# An antibody against the mixed-charge face of the protease Prp

## The chemical problem

The target is the ribosomal processing cysteine protease Prp from a Tissierellia bacterium. The site offers no single dominant chemistry. Acidic residues (Glu49, Asp69, Asp74, Glu106) lie among basic ones (Arg9, Arg50, Arg64, Lys66, Lys104), with small apolar patches such as Ala76, Ile77 and Val68 between them. A binder must therefore match charge locally while still burying some greasy surface.

Target sequence: MITITFFKRQGELLGFDSSGHAGYADPGEDIVCAGVSAILYAVANTLSERGANAYIEEGDNRLRVKIVDMSYQDPAIQAVLRVAWTGVIGIEEEYGKFLKIKSKEE

The binder is an antibody Fv. Its residues carry the prefix H: (heavy chain) or L: (light chain) and are numbered sequentially along each chain; residues without a prefix belong to the target.

Starting binder: VH: QVQLVQSGAEVKKPGASVKVSCKASGYSLTDNFVHWVRQAPGQGLEWMGRIYTYSGTTKYAPRLQDRVTMTRDTSTSTVYMELSSLRSEDTAVYYCASPRRNSEYWGQGTTVTVSS VL: DVVMTQSPLSLPVTLGQPASISCKSSQSLEHSDGITVVNWFQQRPGQSPRRLIYQLSKRSPGVPDRFSGSGSGTDFTLKISRVEAEDVGVYYCLQPLQDPYLFGQGTRLEIK

Backbone model:
Amino acid sequence: MITITFFKRQGELLGFDSSGHAGYADPGEDIVCAGVSAILYAVANTLSERGANAYIEEGDNRLRVKIVDMSYQDPAIQAVLRVAWTGVIGIEEEYGKFLKIKSKEE
Amino acid sequence: QVQLVQSGAEVKKPGASVKVSCKASGYSLTDNFVHWVRQAPGQGLEWMGRIYTYSGTTKYAPRLQDRVTMTRDTSTSTVYMELSSLRSEDTAVYYCASPRRNSEYWGQGTTVTVSS
Amino acid sequence: DVVMTQSPLSLPVTLGQPASISCKSSQSLEHSDGITVVNWFQQRPGQSPRRLIYQLSKRSPGVPDRFSGSGSGTDFTLKISRVEAEDVGVYYCLQPLQDPYLFGQGTRLEIK
Repeated sequence: MITITFFKRQGELLGFDSSGHAGYADPGEDIVCAGVSAILYAVANTLSERGANAYIEEGDNRLRVKIVDMSYQDPAIQAVLRVAWTGVIGIEEEYGKFLKIKSKEE
Repeated sequence: QVQLVQSGAEVKKPGASVKVSCKASGYSLTDNFVHWVRQAPGQGLEWMGRIYTYSGTTKYAPRLQDRVTMTRDTSTSTVYMELSSLRSEDTAVYYCASPRRNSEYWGQGTTVTVSS
Repeated sequence: DVVMTQSPLSLPVTLGQPASISCKSSQSLEHSDGITVVNWFQQRPGQSPRRLIYQLSKRSPGVPDRFSGSGSGTDFTLKISRVEAEDVGVYYCLQPLQDPYLFGQGTRLEIK
């Protein structure tokens, strides 16, 4: 199961921490893992390309992304982060046995 | 070859304004944070503020907030910093800087001299 | 505001020897989940500043591994394991955690 925790501050997103393996199918054939990875990496790469001062940490079945300065307050940066939220919620609706989404106030 | 190229040196009198340009080459500066940093002669670095070129949203250092304006022209990949009501203590080298991925690009600097 | 205070302000070093520059912040530079936000810059004579280290200990591209950043809480260190002639210049720490961003005063590194 994939667990994705979104970090929030007063209703605004700071980032997310995704870990685990969906277990929908074998590695290389797991469309749930592939779908989640495509959404989250697109958001991470977008923040990085824009210089949004994002901390990005990758590991075995883990991606942690957090904006570490006040740039998260820009509405366009919030829109980028909302793509991650909206996208993975849509996957959870179809594949909720393999994906759990949480949020944490900071 | 990615670089930021700034406008040339300026000499101004007290009370005037100066507008420094910073143009990206080798990439398009349409969706980036750009910071301005100045350095008075023999002194350290002072952060002046930032602009996000996509939205035009700015944040200024409080010491300069009433005199600094940052703008952008995304069609030319150029940002501008304007400092008004110049004083002798505004004599400095002015730098633009822009982070992108794990890199940070700096302009060559623009010397502004304020003298009566 | 989060103020950064560097020491020493002048650092003469013999070629090939280690160098260490200290930076203290007026408040913790730890973001949530233990992420610490300190950057270090080098300015060689007559040049623009260059970022060496970001987010405490990450080296920017092209920065030699003889440069390392470390620290926690309010105390941070930039180390050069073996000083080379090209390392002459002024070094600045920066907190980019809160607006306004504030640099340390700078440490001038010189060869004895």

Structures here are computed models, and every stated effect on binding rests on a calculated interface score, not on an experiment. Each mutant is compared with the reference, the best design so far, which is at first the starting binder.

## H:p.Tyr52Phe

This substitution in CDR-H2 removes one hydroxyl group. It is predicted to be neutral, and the reference stands. H:Tyr52 hydrogen-bonds to Arg50 and lies against Arg50, Asp74 and Ile77. H:Phe52 loses the hydrogen bond but keeps those neighbours and adds Ala76. The retained ring contact probably offsets the lost polar one.

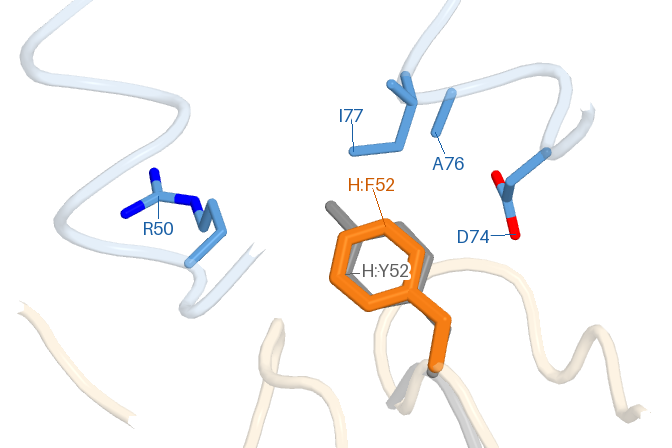
Close-up of H:p.Tyr52Phe with target residues Arg50, Asp74, Ala76 and Ile77; the old side chain is gray, the new one orange and the target blue. The close-ups each come from a single predicted structure, whose polar contacts are dashed; the text counts only contacts that most of the models share.

## H:p.Arg50Leu

Also in CDR-H2, a charged side chain gives way to an apolar one. Predicted affinity is essentially unchanged, so the reference is kept. H:Arg50 only grazes Met70 and Ser71, and H:Leu50 makes no lasting contact, while H:Phe33 gains contact with Gly51. A side chain that does so little at the interface plausibly costs little to replace.

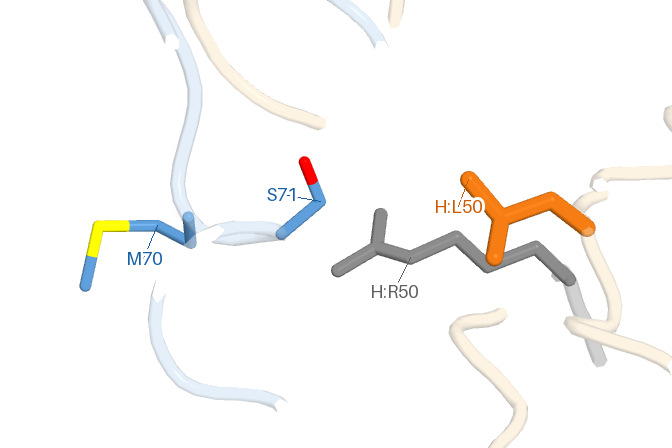
Close-up of H:p.Arg50Leu beside target residues Met70 and Ser71.

## H:p.Phe33Ile

In CDR-H1, an aromatic residue becomes a branched aliphatic one. The mutant is far inferior by the score and is not carried forward. H:Phe33 pairs with Arg50 backbone to backbone and covers Ala52, Ser71 and Ile77. H:Ile33 loses that pairing and only skims Arg50, Gly51, Ala52 and Ser71; H:Tyr52 also loses its contact with Arg50. Isoleucine is probably too small to fill the space of the ring.

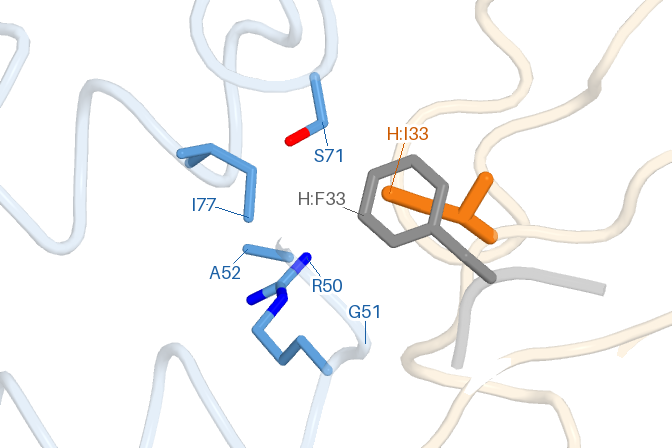
Close-up of H:p.Phe33Ile with target residues Arg50, Gly51, Ala52, Ser71 and Ile77.

## H:p.Tyr52Thr with H:p.Arg101His

This mutant pairs a CDR-H2 substitution with one in CDR-H3. Together they are computed to be neutral, and the reference does not change. H:Thr52 gives up Arg50 and Ile77 but hydrogen-bonds to Asp74. H:His101 keeps the backbone pairing with Ser48 and its contact with Glu49, but not the salt bridge that H:Arg101 makes there. Contacts also disappear at H:Phe33, H:Thr57 and L:Ile35, so the contacts alone do not explain why the score holds.

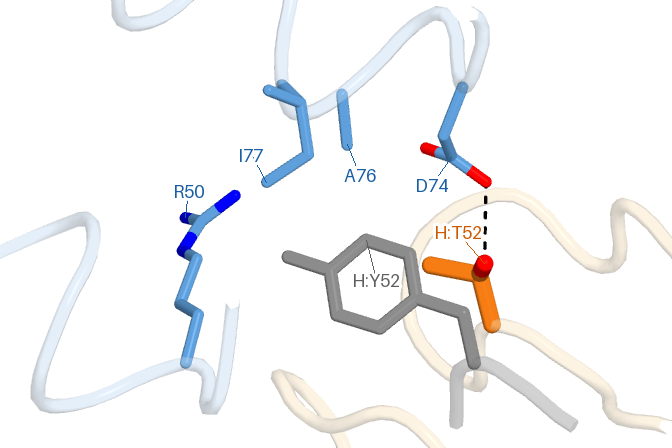
Close-up of H:p.Tyr52Thr with target residues Arg50, Asp74, Ala76 and Ile77.

## H:p.Asp31Arg

Here the charge of a CDR-H1 side chain is reversed. The substitution is predicted to be strongly deleterious, and the reference remains in place. H:Asp31 forms a salt bridge with Arg50. The model does not place H:Arg31 reliably, so its new contacts cannot be read, but setting a positive charge near Arg50 in place of a negative one should be repulsive.

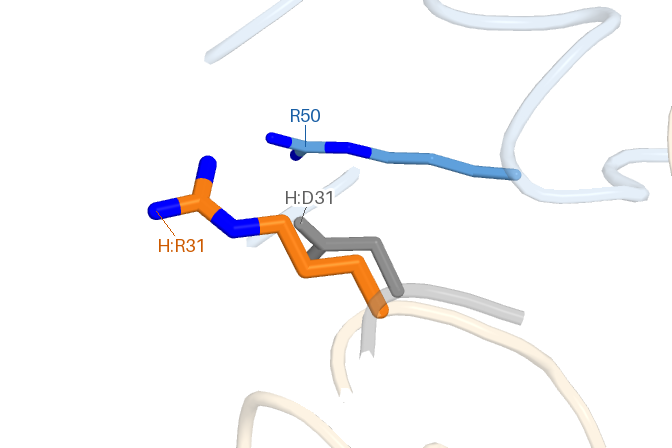
Close-up of H:p.Asp31Arg with target residue Arg50.

## L:p.His31Tyr

In CDR-L1, an imidazole is exchanged for a larger phenol ring. The mutant is computed to be favorable and becomes the new reference. L:His31 rests against Lys66 and Val68; L:Tyr31 does the same and adds a hydrogen bond to the backbone of Val68. Nearby, L:Asp33 gains a backbone hydrogen bond to Arg64 and L:Ile35 gains contact with the same residue, although L:Ser32 loses its hydrogen bond to Glu106. A ring that can both cover surface and hydrogen-bond appears well suited here.

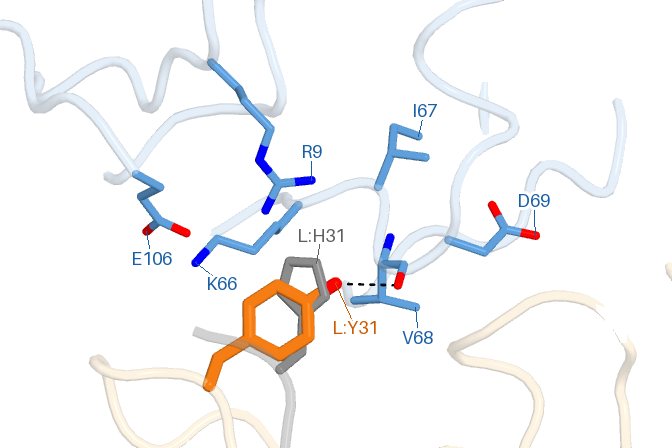
Close-up of L:p.His31Tyr with target residues Arg9, Lys66, Ile67, Val68, Asp69 and Glu106.

## H:p.Pro99Met

A rigid CDR-H3 residue is replaced by a flexible one. Predicted affinity is higher, and this mutant is the next reference. Yet H:Pro99 touches Gly51, whereas H:Met99 has no lasting contact at all. The gains lie elsewhere: H:Phe33 reaches Asp74, H:Tyr52 hydrogen-bonds to the backbone of Arg50, and H:Tyr54 hydrogen-bonds to Arg50. Against these, H:Asn32 loses its bond to the backbone of Glu49, and H:Phe33 loses its pairing with Arg50 and its contact with Ala52. Any benefit is probably indirect, perhaps through a change in the loop.

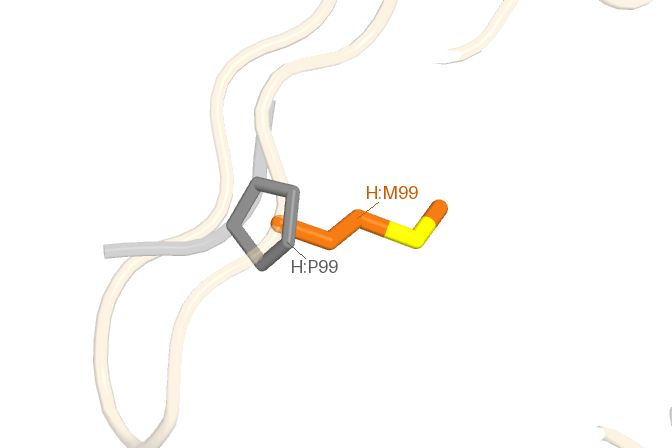
Close-up of H:p.Pro99Met, with the old binder laid onto the new pose and no target residue close enough to be drawn.

## H:p.Arg100Lys, H:p.Arg101Phe and L:p.Pro96Tyr

Two neighbouring CDR-H3 residues change together with one in CDR-L3. The combination is predicted to stabilize the complex and is carried forward. In the reference, H:Arg100 has no steady contact and H:Arg101 just reaches Asn53 and Ile56. H:Lys100 remains peripheral, but H:Phe101 settles against Asn53, Ala54 and Tyr55, and its backbone hydrogen-bonds to Asn53. L:Tyr96 touches Asp69, as L:Pro96 does. The clearest new contact is the phenylalanine's, which suggests that an aromatic suits this patch, but the three effects are not separated.

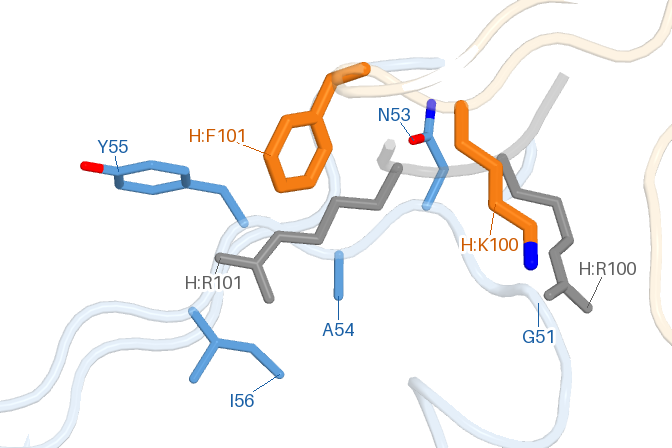
Close-up of H:p.Arg101Phe and H:p.Arg100Lys with target residues Gly51, Asn53, Ala54, Tyr55 and Ile56.

## L:p.Ser32Ala

This CDR-L1 substitution deletes a single hydroxyl. By the score the mutant is far inferior, and the reference is retained. The side chain of L:Ser32 hydrogen-bonds to Lys104 and Glu106, and its backbone also bonds to Glu106. L:Ala32 shows none of these bonds and lies against Lys66 instead. L:Tyr31 shifts too, leaving Lys66 and Glu106 and trading the backbone of Val68 for that of Ile67. Alanine cannot replace the lost side-chain hydrogen bonds, which is the likeliest cause.

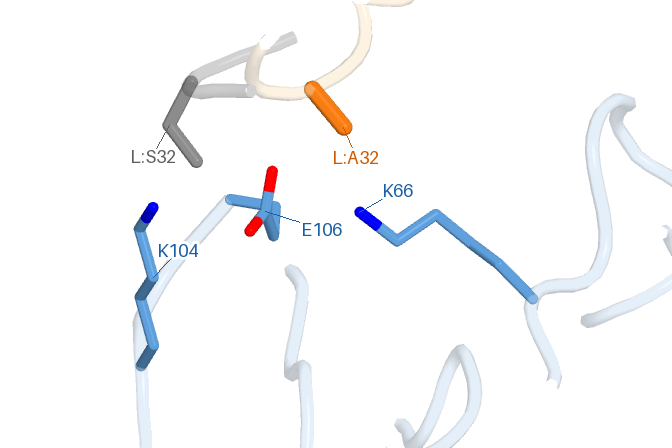
Close-up of L:p.Ser32Ala with target residues Lys66, Lys104 and Glu106.

## L:p.Tyr31Lys

The CDR-L1 tyrosine is now exchanged for a basic, non-aromatic residue. The change is predicted to destabilize the complex severely, and it is dropped. L:Tyr31 contacts Lys66, Val68 and Glu106 and hydrogen-bonds to Arg9 and to the backbone of Val68. L:Lys31 has no reliable modelled position. A positive charge close to Arg9 and Lys66, without the ring, is a plausible reason.

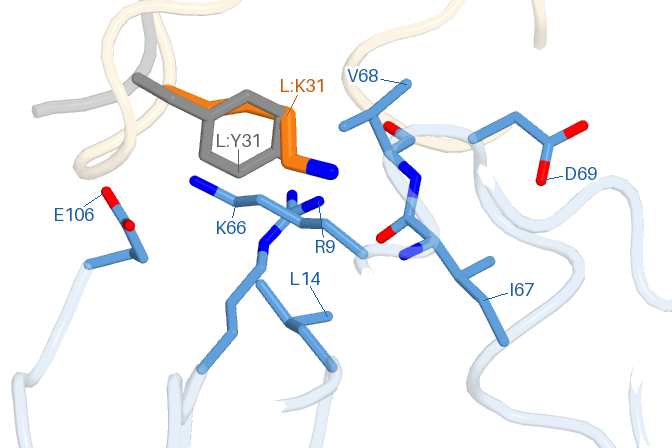
Close-up of L:p.Tyr31Lys, with the variant laid onto the reference's pose and target residues Arg9, Leu14, Lys66, Ile67, Val68, Asp69 and Glu106.

## H:p.Lys100Asn

In CDR-H3, a long charged side chain becomes a short polar one. The score barely distinguishes the mutant from the reference, which is kept. H:Lys100 makes only marginal contact with Gly51 and Asn53; H:Asn100 sits more firmly against Asn53. Neither the lost charge nor the added contact seems to matter much.

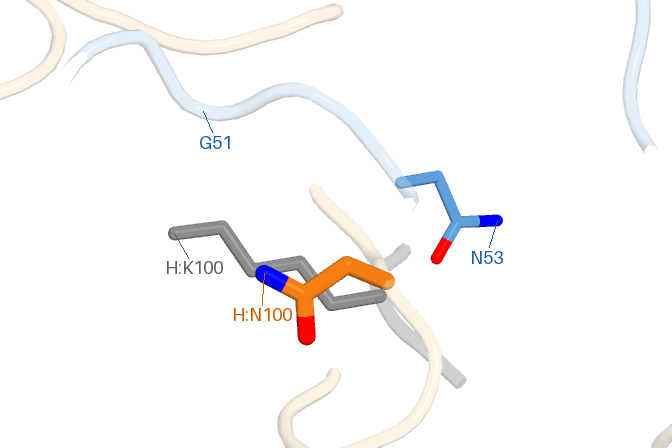
Close-up of H:p.Lys100Asn with target residues Gly51 and Asn53.

## L:p.Ser32Asp

The same CDR-L1 serine is now replaced by an acid. Predicted affinity is lower, and the reference is unchanged. L:Asp32 gains a salt bridge with Lys104, but it loses the hydrogen bonds to Glu106 and places a like charge near that residue. Repulsion from Glu106 probably outweighs the attraction to Lys104.

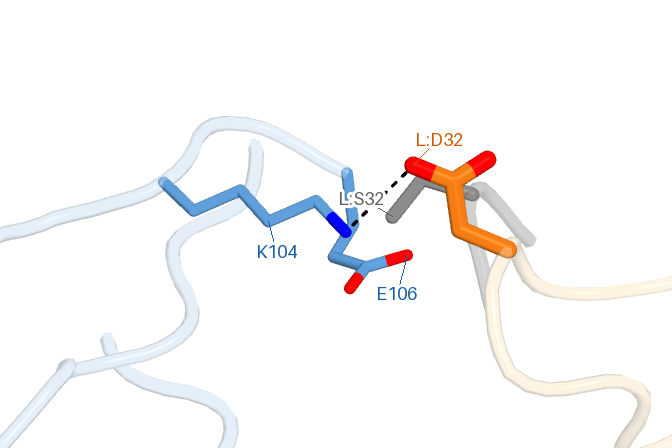
Close-up of L:p.Ser32Asp with target residues Lys104 and Glu106.

## H:p.Asp31Trp, H:p.Thr57Ser and L:p.Asp99Met

This mutant spans CDR-H1, CDR-H2 and CDR-L3. It is predicted to be strongly deleterious and is set aside. In the reference, H:Asp31 contacts Glu49 and forms a salt bridge with Arg50, H:Thr57 hydrogen-bonds to Asp74, and L:Asp99 touches Met70. None of the three replacements is placed dependably. Loss of the negative charge at H:31 may contribute, but the blame cannot be divided.

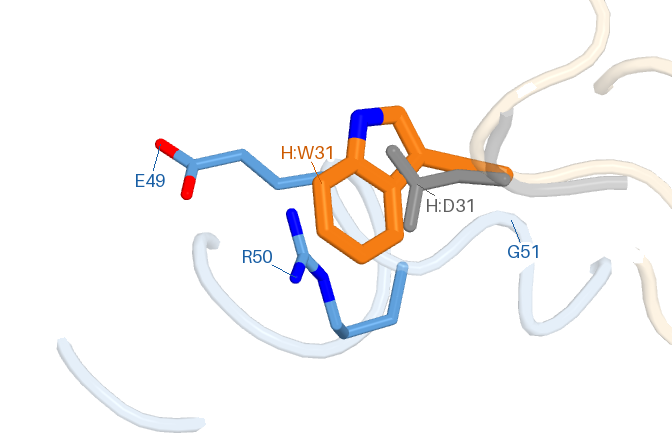
Close-up of H:p.Asp31Trp, with the variant laid onto the reference's pose and target residues Glu49, Arg50 and Gly51.

## H:p.Met99Phe, H:p.Lys100Ser and L:p.Tyr101Trp

Two CDR-H3 positions and one in CDR-L3 change at once. The result is far less favorable by the score, so the reference persists. H:Met99 and H:Lys100 make only slight contacts, whereas L:Tyr101 covers Met70 and hydrogen-bonds to its backbone. Tryptophan's greater bulk may fit poorly there, but no replacement has a trustworthy position, and the cause stays open.

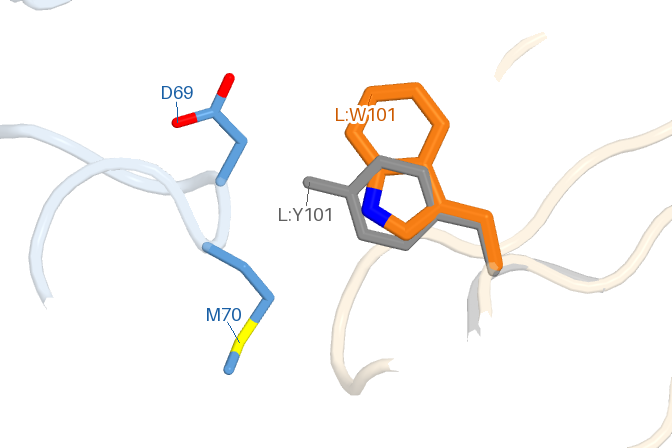
Close-up of L:p.Tyr101Trp, with the variant laid onto the reference's pose and target residues Asp69 and Met70.

## H:p.Ser55Ala with L:p.Tyr96Leu

A CDR-H2 hydroxyl is removed while a CDR-L3 ring becomes an aliphatic side chain. The pair is computed to be favorable and supplies the new reference. H:Ser55 hydrogen-bonds to Asp74, which H:Ala55 merely brushes; L:Leu96 keeps the contact with Asp69. H:Phe33 regains Asp74, L:Ser32 gains contact with Lys104 while losing its hydrogen bond there, and L:Ile35 meets Lys66. L:Tyr31 loses both its contacts with Val68. These mixed changes do not clearly explain the gain.

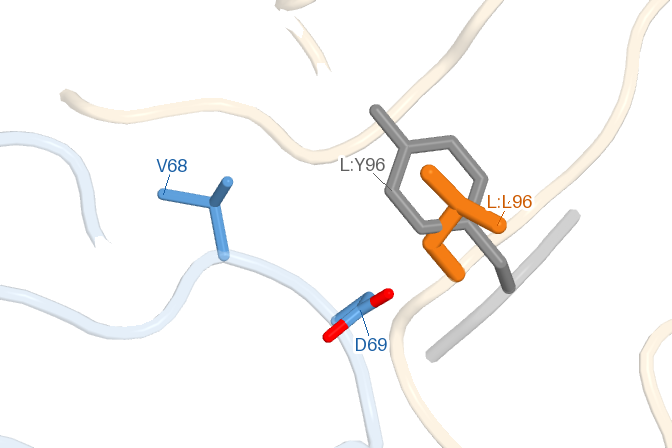
Close-up of L:p.Tyr96Leu with target residues Val68 and Asp69.

## H:p.Asp31Glu with L:p.Tyr101Thr

The CDR-H1 acid is lengthened, and the CDR-L3 tyrosine is cut down. The mutant is far inferior by the score, and the reference holds. H:Glu31 keeps the salt bridge with Arg50 and adds backbone pairing with Gly51, though it leaves Glu49. L:Thr101 loses every steady contact, including those with Met70. The missing ring is the more visible deficit, but the pair does not isolate it.

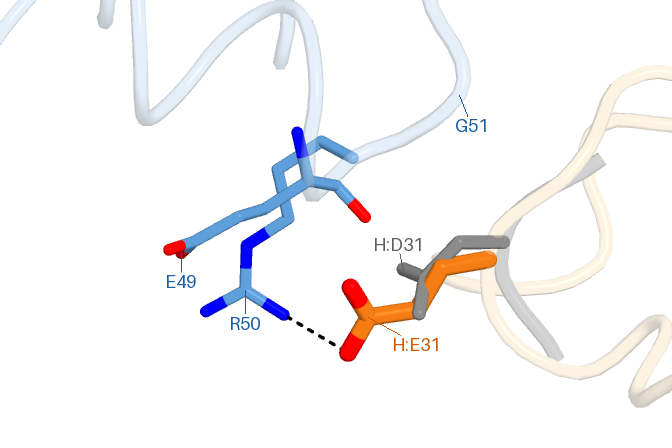
Close-up of H:p.Asp31Glu with target residues Glu49, Arg50 and Gly51.

## H:p.Thr57Arg, H:p.Lys100Tyr and L:p.Tyr101Ile

Substitutions in CDR-H2, CDR-H3 and CDR-L3 are combined. Predicted affinity is much lower, and the reference is not replaced. H:Arg57 forms a salt bridge with Asp74 and touches Pro75, and H:Tyr100 contacts Gly51. L:Ile101, however, has no steady contact, and H:Tyr52 loses its hydrogen bond to the backbone of Arg50. The new salt bridge evidently does not compensate for the combined losses.

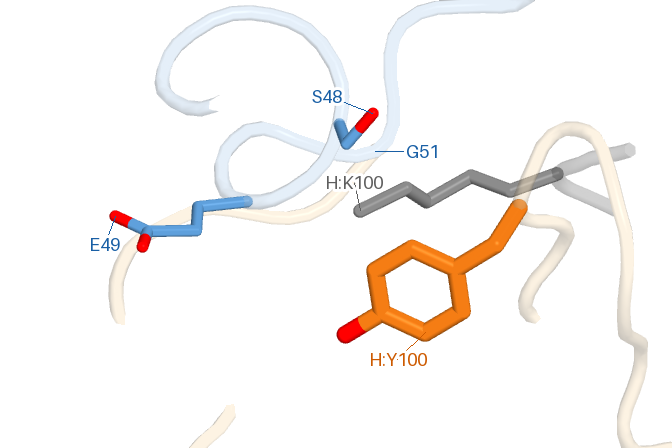
Close-up of H:p.Lys100Tyr, with the old binder laid onto the new pose and target residues Ser48, Glu49 and Gly51.

## H:p.Tyr54Leu with L:p.Val37Ile

A CDR-H2 ring is replaced by an aliphatic chain, and a CDR-L1 valine gains one carbon. Together they are predicted to be deleterious, and the reference stays. H:Tyr54 contacts Arg50 and Ala76; H:Leu54 keeps only Arg50. L:Ile37 meets Val68 just as valine does. The smaller reach of leucine may matter, though the pair leaves this unproven.

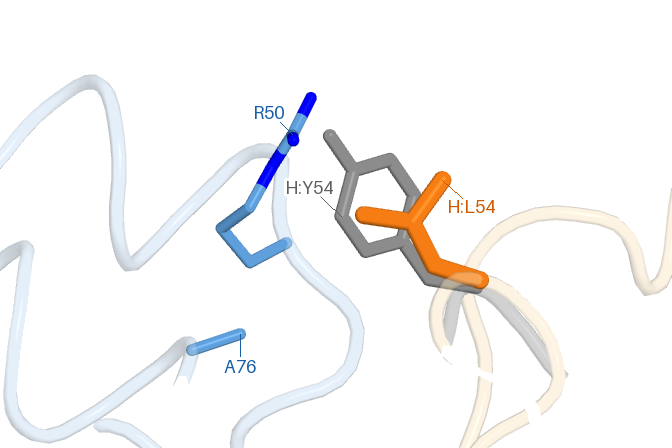
Close-up of H:p.Tyr54Leu with target residues Arg50 and Ala76.

## The best design

The best design is the mutant that introduced H:p.Ser55Ala and L:p.Tyr96Leu. Relative to the start, it carries H:Ala55, H:Met99, H:Lys100, H:Phe101, L:Tyr31 and L:Leu96, and its predicted affinity is far higher.

Final binder: VH: QVQLVQSGAEVKKPGASVKVSCKASGYSLTDNFVHWVRQAPGQGLEWMGRIYTYAGTTKYAPRLQDRVTMTRDTSTSTVYMELSSLRSEDTAVYYCASMKFNSEYWGQGTTVTVSS VL: DVVMTQSPLSLPVTLGQPASISCKSSQSLEYSDGITVVNWFQQRPGQSPRRLIYQLSKRSPGVPDRFSGSGSGTDFTLKISRVEAEDVGVYYCLQLLQDPYLFGQGTRLEIK

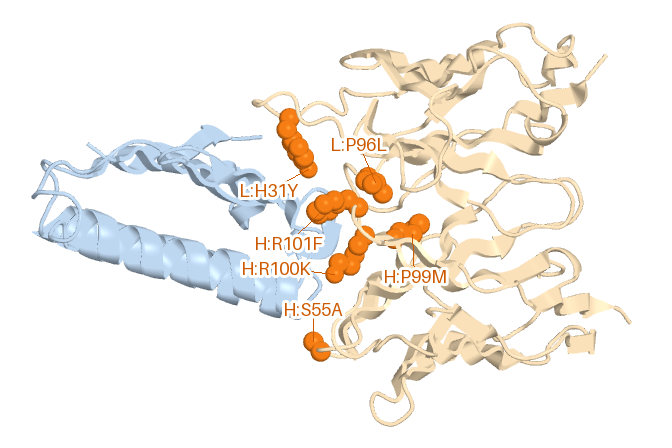
The whole final complex, with the target pale blue, the binder pale orange and the side chains that differ from the start shown as orange spheres.

## What this target wants from a binder

The predictions favor an acid at H:31 facing Arg50. Arginine there is strongly unfavorable on its own; tryptophan and glutamate also score badly, but only in combinations. H:33 calls for a full aromatic ring, since isoleucine fails alone. H:52 is tolerant: phenylalanine is neutral, as is threonine when paired with H:His101. H:50 and H:100 appear to carry little of the interface.

On the light chain, L:31 favors tyrosine over histidine, while lysine near Arg9 and Lys66 is best avoided. L:32 needs a small, neutral hydrogen-bonding side chain between Lys104 and Glu106: alanine lacks the bonds, and aspartate brings a like charge close to Glu106.

Other lessons are less certain. Tyrosine at L:101 seems worth keeping against Met70, because all three mutants that replace it score far worse, though each carries other changes. An aromatic at H:101 and leucine at L:96 arrive in favorable combinations, and neither is tested alone. Above all, the predictions favor matching charge residue by residue, and they warn that a new salt bridge does not guarantee a gain.